# Side-chain recognition between a minibinder and a PBP domain-containing protein

The binder covers a largely hydrophobic helix face, a neighboring strand and nearby loops on a PBP domain-containing protein from Bacteroidota.

Target sequence: MENSNKTLKHTMARFLVLLLILLTAPQARAQDTLTAIAHQNGAPAALSFNELQSVLLGEKQRWSNGTKVVIALIKTNNTLGATICKVVFEMKPDELNKHWLALVFQGKASAPYFFNSVAELEDFISQNPGSIGITNKAVSTPNVRTVTIDRKDTI

Starting minibinder, 91 residues: NPGSVEIYSKDELKERVRKAGEFMIQMQGGTIEQLKEQEKRLEDEIRKYYESSEDDSEESKRERKENIRLGKKFAREFFKEAMKEAAEAAQ

Predicted starting complex, target first:
């Protein structure tokens, strides 16, 4: 009778190890996983991260096929917009706001379009050749494709 | 020519300031508190642009000073109207 207690203790230890393995499994949520999306006509299927930054900062006026670059972004007063500033631009919202204000006042680049939601942004991209933007949701509309960044589907 | 800035006519400057103000509202939103901050930023950006000039001629200095003065005036006028509209919308 007393010898069965050691077997039970080993069984409980194995459950604890399995539970710990389950608890240490990656639970990385893709909640704030960002992707670049573009109208199917204009932007190339792939960009480097530095090329994406350059485009979204207004340093490129036309795609290689001659189509005008049209920039679509989430408003910087939005939590998602602030995340995009940090992750994509490596800037605070205020720094991105100042960058674009300077270029717009000086007439050096066409202004981006700003949206309250990724749904509005994706709809805009679906209707506008040459457009590119950033989203945290899977593409759900015609004429919109994901742009791979550094050979990855997510930033 | 490098380091020079564009001197705008009064009408051109007013239109350029209006477009910049509308862009700031589109980008950042338009609460009263946000509009006050945006006015200050637009005035500061206008000043910084013209102060970046390397042209030391007295004519250029006078023209830049006048464009700064007019640009700040137009920014205040634009944001005064925007704040009035925001206050009416909140009623």
């Amino acid at each position: 009778m007393e010898n069965s207690n050691k077997t039970l203790k080993h069984t409980m230890a194995r459950f604890l190890v399995l539970l710990l393995i389950l608890l240490t499994a990656p639970q990385a949520r893709a909640q704030d996983t960002l992707t670049a999306i573009a109208h199917q006509n204009g932007a190339p299927a792939a960009l480097s991260f530095n090329e994406l930054q350059s485009v979204l900062l207004g340093e490129k006026q036309r795609w290689s096929n001659g189509t005008k670059v049209v920039i679509a972004l989430i408003k910087t007063n939005n939590t998602l917009g602030a995340t995009i500033c940090k992750v994509v631009f490596e800037m605070k919202p205020d720094e991105l706001n100042k960058h674009w204000l300077a270029l717009v006042f000086q007439g050096k680049a066409s202004a981006p379009y700003f949206f309250n939601s990724v749904a509005e942004l994706e709809d805009f991209i679906s209707q506008n050749p040459g457009s590119i933007g950033i989203t945290n949701k899977a593409v759900s509309t015609p004429n919109v494709r994901t742009v791979t960044i550094d050979r990855k589907d997510t930033i | 020519n490098p380091g020079s800035v564009e001197i705008y006519s009064k009408d051109e400057l007013k239109e350029r300031v209006r477009k910049a103000g509308e862009f700031m509202i589109q980008m950042q939103g338009g609460t009263i508190e946000q509009l006050k901050e945006q006015e200050k930023r637009l005035e500061d950006e206008i000043r910084k642009y013209y102060e970046s000039s390397e042209d030391d001629s007295e004519e250029s200095k006078r023209e830049r000073k006048e464009n700064i003065r007019l640009g700040k005036k137009f920014a205040r006028e634009f944001f005064k109207e925007a704040m009035k509209e925001a206050a009416e919308a909140a009623q």

The target helix presents W100, L101, A102, V104 and F105, flanked by polar N97 and Q106. Beside it lie the strand residue F114 and a loop carrying T76 and N77. The binder meets this surface with helices 1 and 2.

All structures and outcomes here are computed predictions, not laboratory measurements. Each variant is made from the best design so far and compared with it, and its substitutions are carried forward only if it ranks better.

## E45→K

In binder helix 2, E45 lies against target L101 and A102. With lysine here, predicted affinity is lower. K45 touches only L101, and binder M27 loses its backbone hydrogen bond to target T76. These losses may outweigh the contacts gained elsewhere.

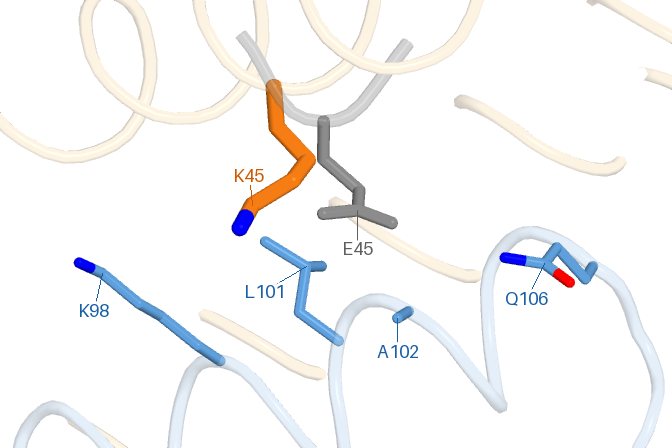
E45→K, with the old side chain gray, the new one orange, and target K98, L101, A102 and Q106 blue. In every panel, a dashed line is a polar contact in that particular model; the text goes by what most predictions agree on, which may be fewer bonds.

## M24→L/E45→Y

M24, in binder helix 1, touches target L101, while E45 meets L101 and A102. The pair is expected to enhance affinity and is carried forward. L24 retains the L101 contact. Y45 spans L101, A102 and F105 and hydrogen-bonds to Q106. An aromatic ring plausibly covers this hydrophobic patch better than a carboxylate, although this variant cannot separate the two substitutions.

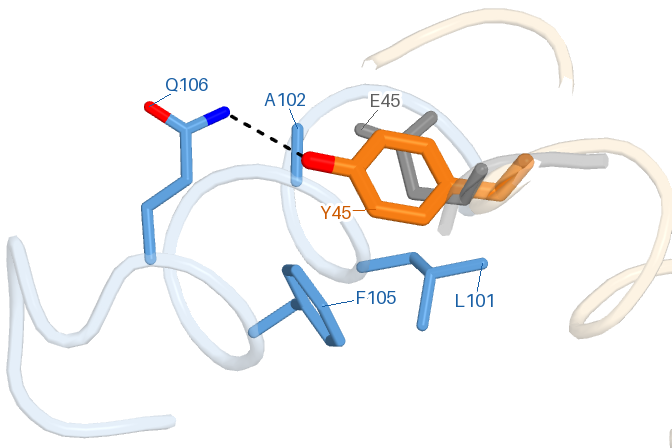
E45→Y beside target L101, A102, F105 and Q106.

## K19→R/R41→E

Binder K19, in helix 1, grazes target V104. R41, in helix 2, forms a salt bridge with target D94 and touches L101. Predicted binding is about the same. R19 remains peripheral, and E41 keeps the L101 contact but brings its negative charge near D94. The salt bridge appears dispensable, though contacts regained by binder M27 and Q28 may mask a cost.

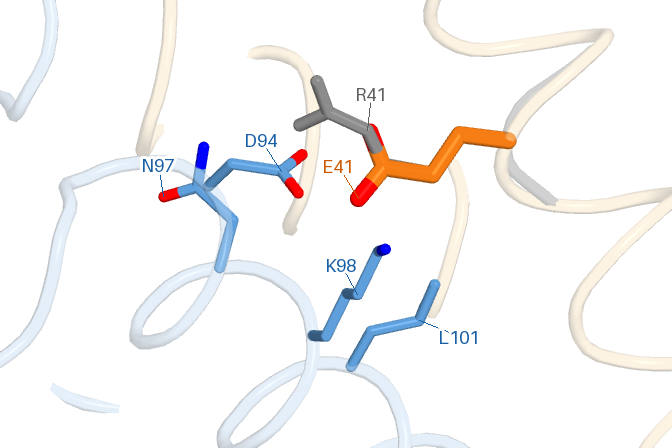
R41→E near target D94, N97, K98 and L101.

## M27→N/R41→E

M27, in binder helix 1, rests against target N97 and F114, while R41 pairs with D94 and touches L101. This variant ranks better, and both substitutions are kept. N27 hydrogen-bonds to target T76 and N97 while still meeting F114, and E41 makes only marginal contact. A long, nonpolar methionine may suit this polar edge poorly, but neither substitution is tested alone.

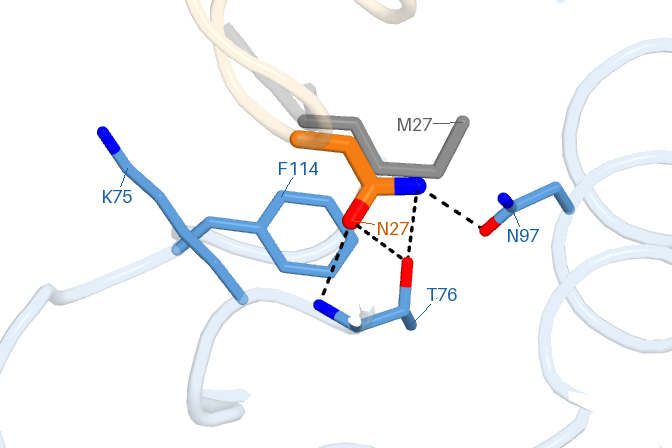
M27→N among target K75, T76, N97 and F114.

## A20→K/N27→Y

In binder helix 1, A20 touches target F105, and N27 links T76, N97 and F114. The combination is predicted to be severely damaging. The binder can no longer be placed reliably, so its contacts cannot be read. Both substitutions add bulk and might crowd the interface, and either could be responsible.

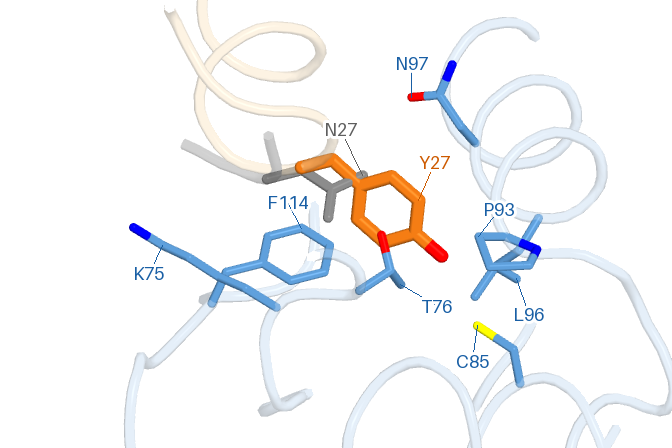
N27→Y with nearby target residues, including T76, P93, N97 and F114.

## N27→E

Binder N27 hydrogen-bonds to target T76 and N97 and touches F114. Glutamate is predicted to be tolerated, without gain. E27 keeps the T76 bond and lies against N97 and F114, while binder E41 now bonds to N97. The site seems to accept more than one polar arrangement.

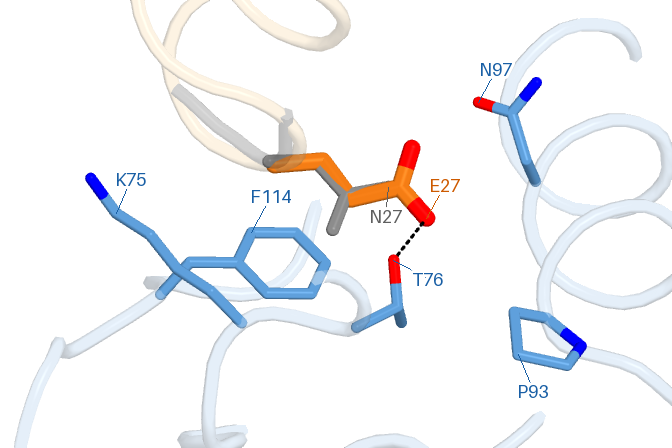
N27→E beside target T76, N97 and F114.

## Q28→R

At the end of binder helix 1, Q28 makes a backbone hydrogen bond to target N77. Arginine leaves predicted affinity essentially unchanged. The bond persists, as expected of an interaction that does not use the binder's side chain.

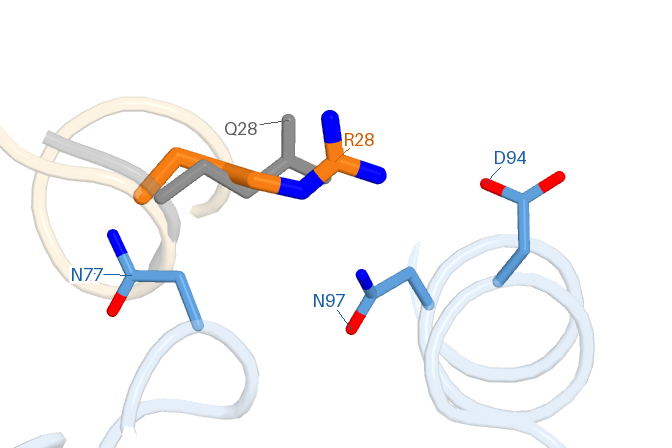
Q28→R near target N77, D94 and N97.

## Y45→E

Binder Y45 covers target L101, A102 and F105 and bonds to Q106. When glutamate returns, predicted binding is weaker. E45 reaches only L101 and A102, and binder Y8 also loses touch with F105. This single reversal supports a contribution from tyrosine to the earlier paired gain.

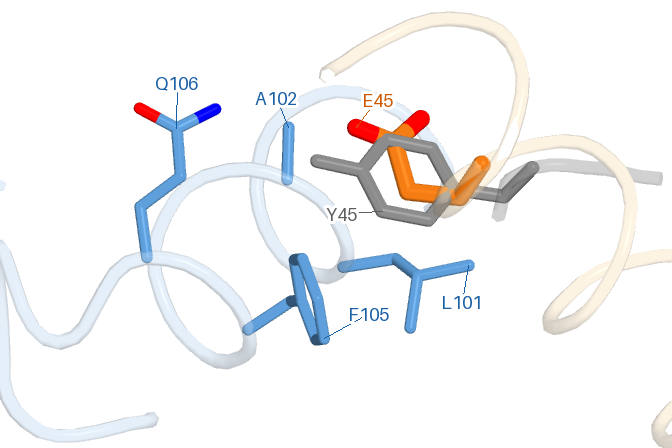
Y45→E facing target L101, A102, F105 and Q106.

## Y45→Q

Glutamine offers a neutral amide in place of the binder ring that meets target L101, A102, F105 and Q106. The variant ranks worse. Like glutamate, Q45 touches only L101 and A102, suggesting that lost coverage matters more than negative charge.

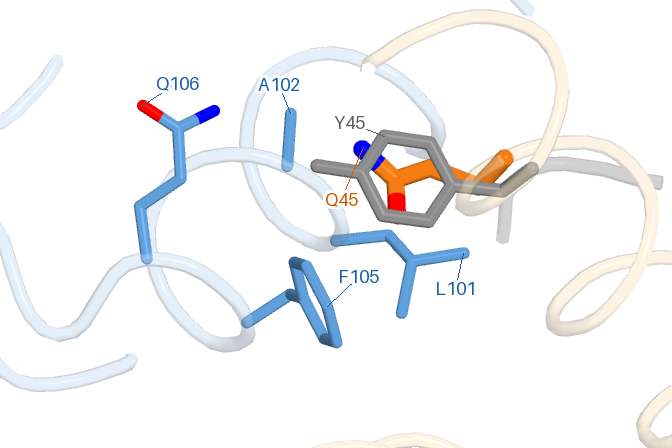
Y45→Q against target L101, A102, F105 and Q106.

## N27→D/Y45→E

Binder N27 engages target T76, N97 and F114, while Y45 lies across the target helix from L101 to Q106. With both made acidic, the ranking is about the same. E45 again misses F105 and Q106, but D27 adds a bond to the T76 backbone, and binder Y8 and Y50 reach Q106 and F105, respectively. Because Y45→E alone ranks worse, aspartate probably compensates.

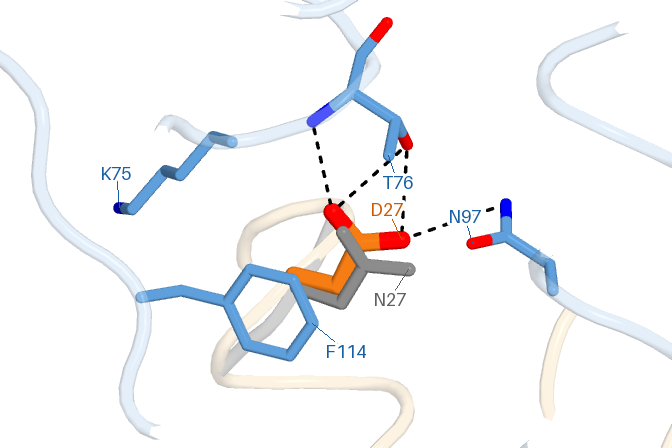
N27→D amid target K75, T76, N97 and F114.

## L13→R

L13, in binder helix 1, is among the residues surrounding target F105. Arginine makes little difference to predicted affinity. R13 has no consistent target contact, and binder Y8 also leaves F105. The ring's remaining neighbors may cover it sufficiently.

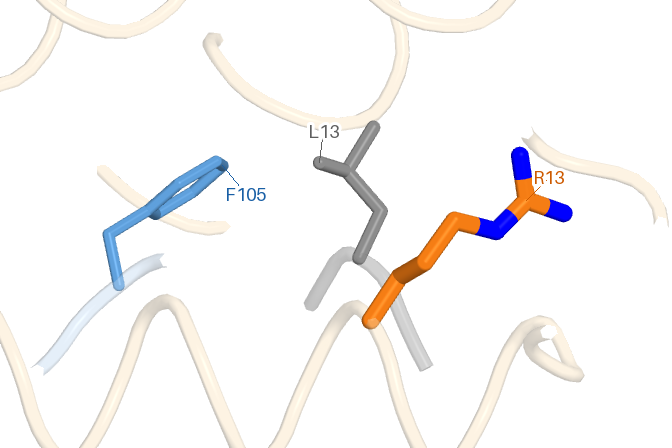
L13→R next to target F105.

## Y45→W

Binder Y45 combines contact with target L101, A102 and F105 with a hydrogen bond to Q106. Tryptophan is predicted to be tolerated, ranking about level. W45 covers the same hydrophobic residues without that bond, which suggests that aromatic surface matters more than the hydroxyl.

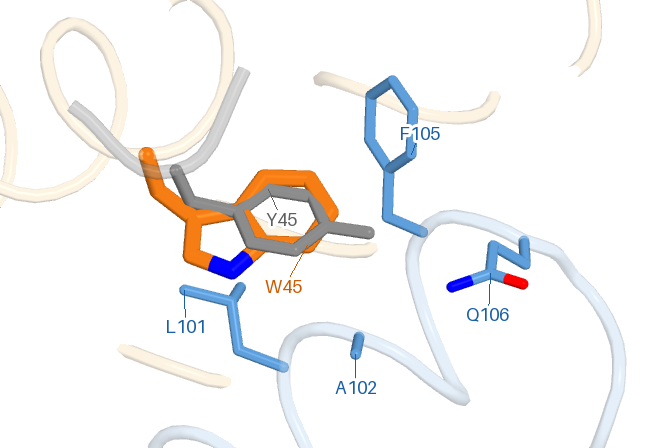
Y45→W over target L101, A102, F105 and Q106.

## Q34→I

Q34, in binder helix 2, only brushes target N77. Predicted binding holds steady with isoleucine. I34 makes no lasting target contact, although binder Q28 gains contact with N77. Position 34 is probably too peripheral to contribute much.

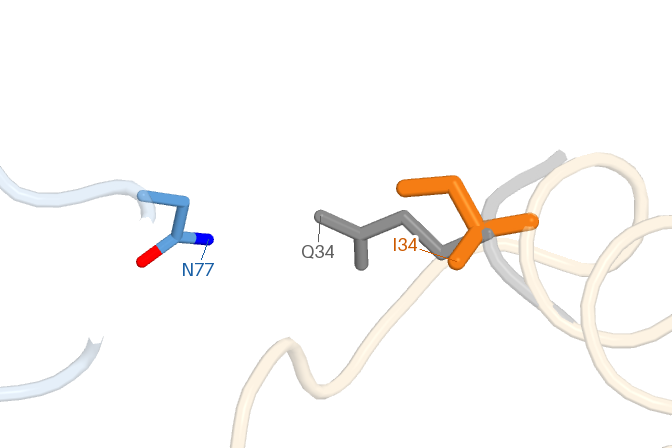
Q34→I near target N77.

## E41→F/Y45→L

Binder E41 skims target N97, K98 and L101, while Y45 engages L101, A102, F105 and Q106. Together, the substitutions are expected to reduce affinity. F41 lies against K98 and L101, and L45 retains the hydrophobic partners but lacks the Q106 bond, as tryptophan does. The contacts alone do not explain the decline. Leucine's smaller surface or a poor fit for phenylalanine could contribute.

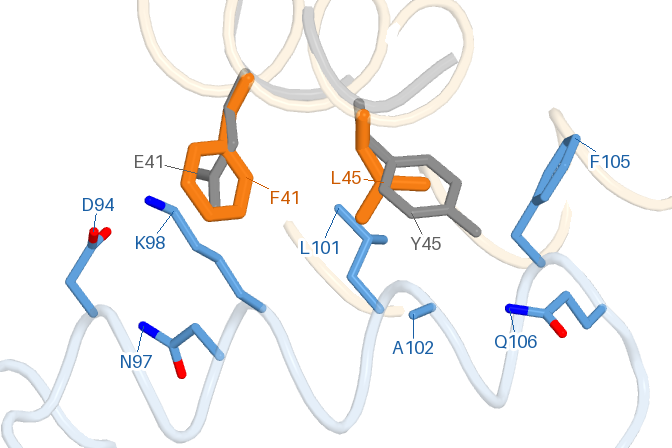
E41→F/Y45→L with target residues including K98, L101, A102, F105 and Q106.

## F23→N

F23, in binder helix 1, nestles among target W100, L101, V104 and F114. Asparagine leaves predicted affinity about the same. N23 touches only V104 and A111, while binder Q26 picks up F114. That may partly compensate, but the contacts do not fully explain why losing the ring costs so little.

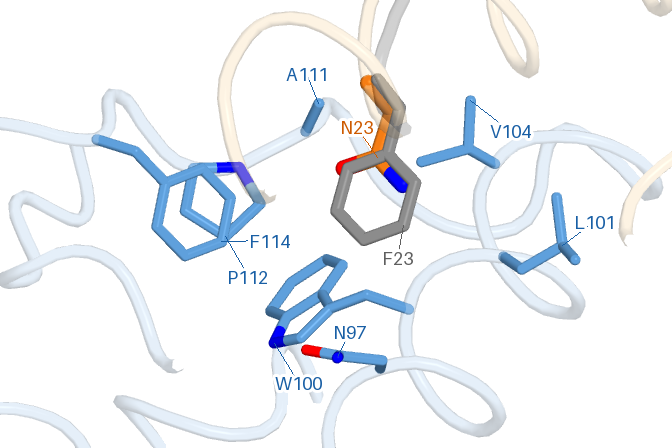
F23→N with target residues including W100, L101, V104, A111 and F114.

## N27→A

Binder N27 bonds to target T76 and N97 through its side chain and touches F114. Alanine is predicted to be advantageous and is kept. A27 still meets F114, and its backbone bonds to both the backbone and side chain of T76. Binder F23 gains contact with N97, and Q26 with F114. A small side chain may let the helix settle against the target loop, outweighing the lost amide bonds.

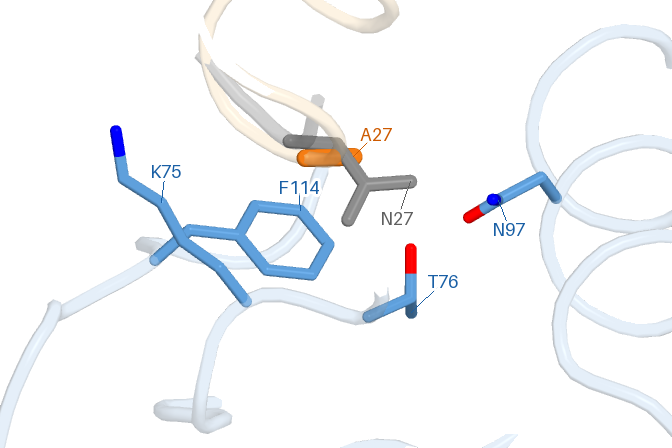
N27→A beside target K75, T76, N97 and F114.

## G29→S

G29, in the binder loop after helix 1, lightly touches target K75 and N77. Serine ranks about the same. S29 bonds to target N116 and, through its backbone, to N77. Meanwhile, binder Q28 loses its N77 bond and Q26 leaves F114, so gains and losses may cancel.

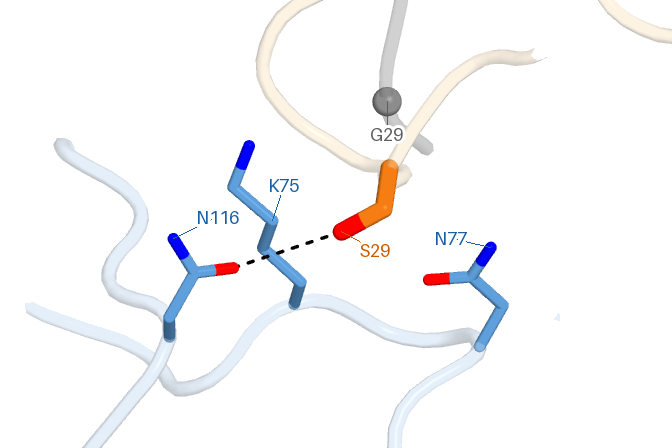
G29→S near target K75, N77 and N116.

## M24→L/M27→A/R41→E/E45→Y

The best design overall carries these four substitutions and ranks far better than the start, with a confidently predicted interface.

Final sequence: NPGSVEIYSKDELKERVRKAGEFLIQAQGGTIEQLKEQEKELEDYIRKYYESSEDDSEESKRERKENIRLGKKFAREFFKEAMKEAAEAAQ

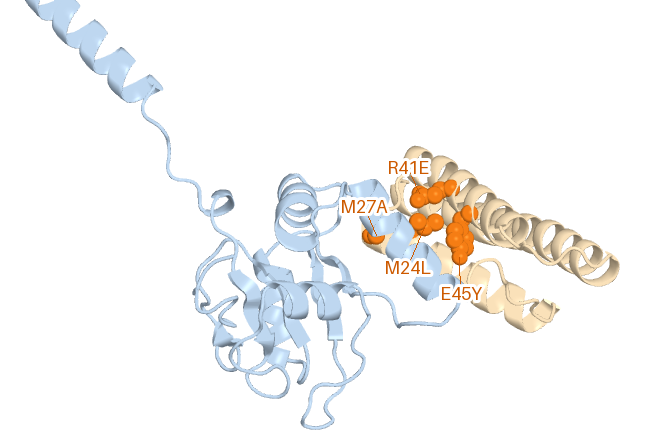
The final complex, with the target pale blue, the binder pale orange, and side chains that differ from the start as orange spheres.

## What this target wants from a binder

The predictions favor broad hydrophobic coverage of the target helix. At binder position 45, tyrosine or tryptophan spans target L101, A102 and F105. Binder Y8, L13, R16, A20, I46 and Y49 also surround F105, with R16 bonding to the target backbone, while L24 covers L101.

At the target's T76 loop, they favor a small residue at binder position 27. Alanine allows backbone hydrogen bonding and ranks above asparagine, although polar side chains are accommodated. Binder positions 13, 28, 29 and 34 accept the substitutions tried, as does 23 despite its extensive contacts, and the salt bridge from position 41 appears unnecessary.

The predictions disfavor lysine, glutamate or glutamine at binder position 45, the E41→F/Y45→L pair and, most strongly, the combined bulk of A20→K/N27→Y.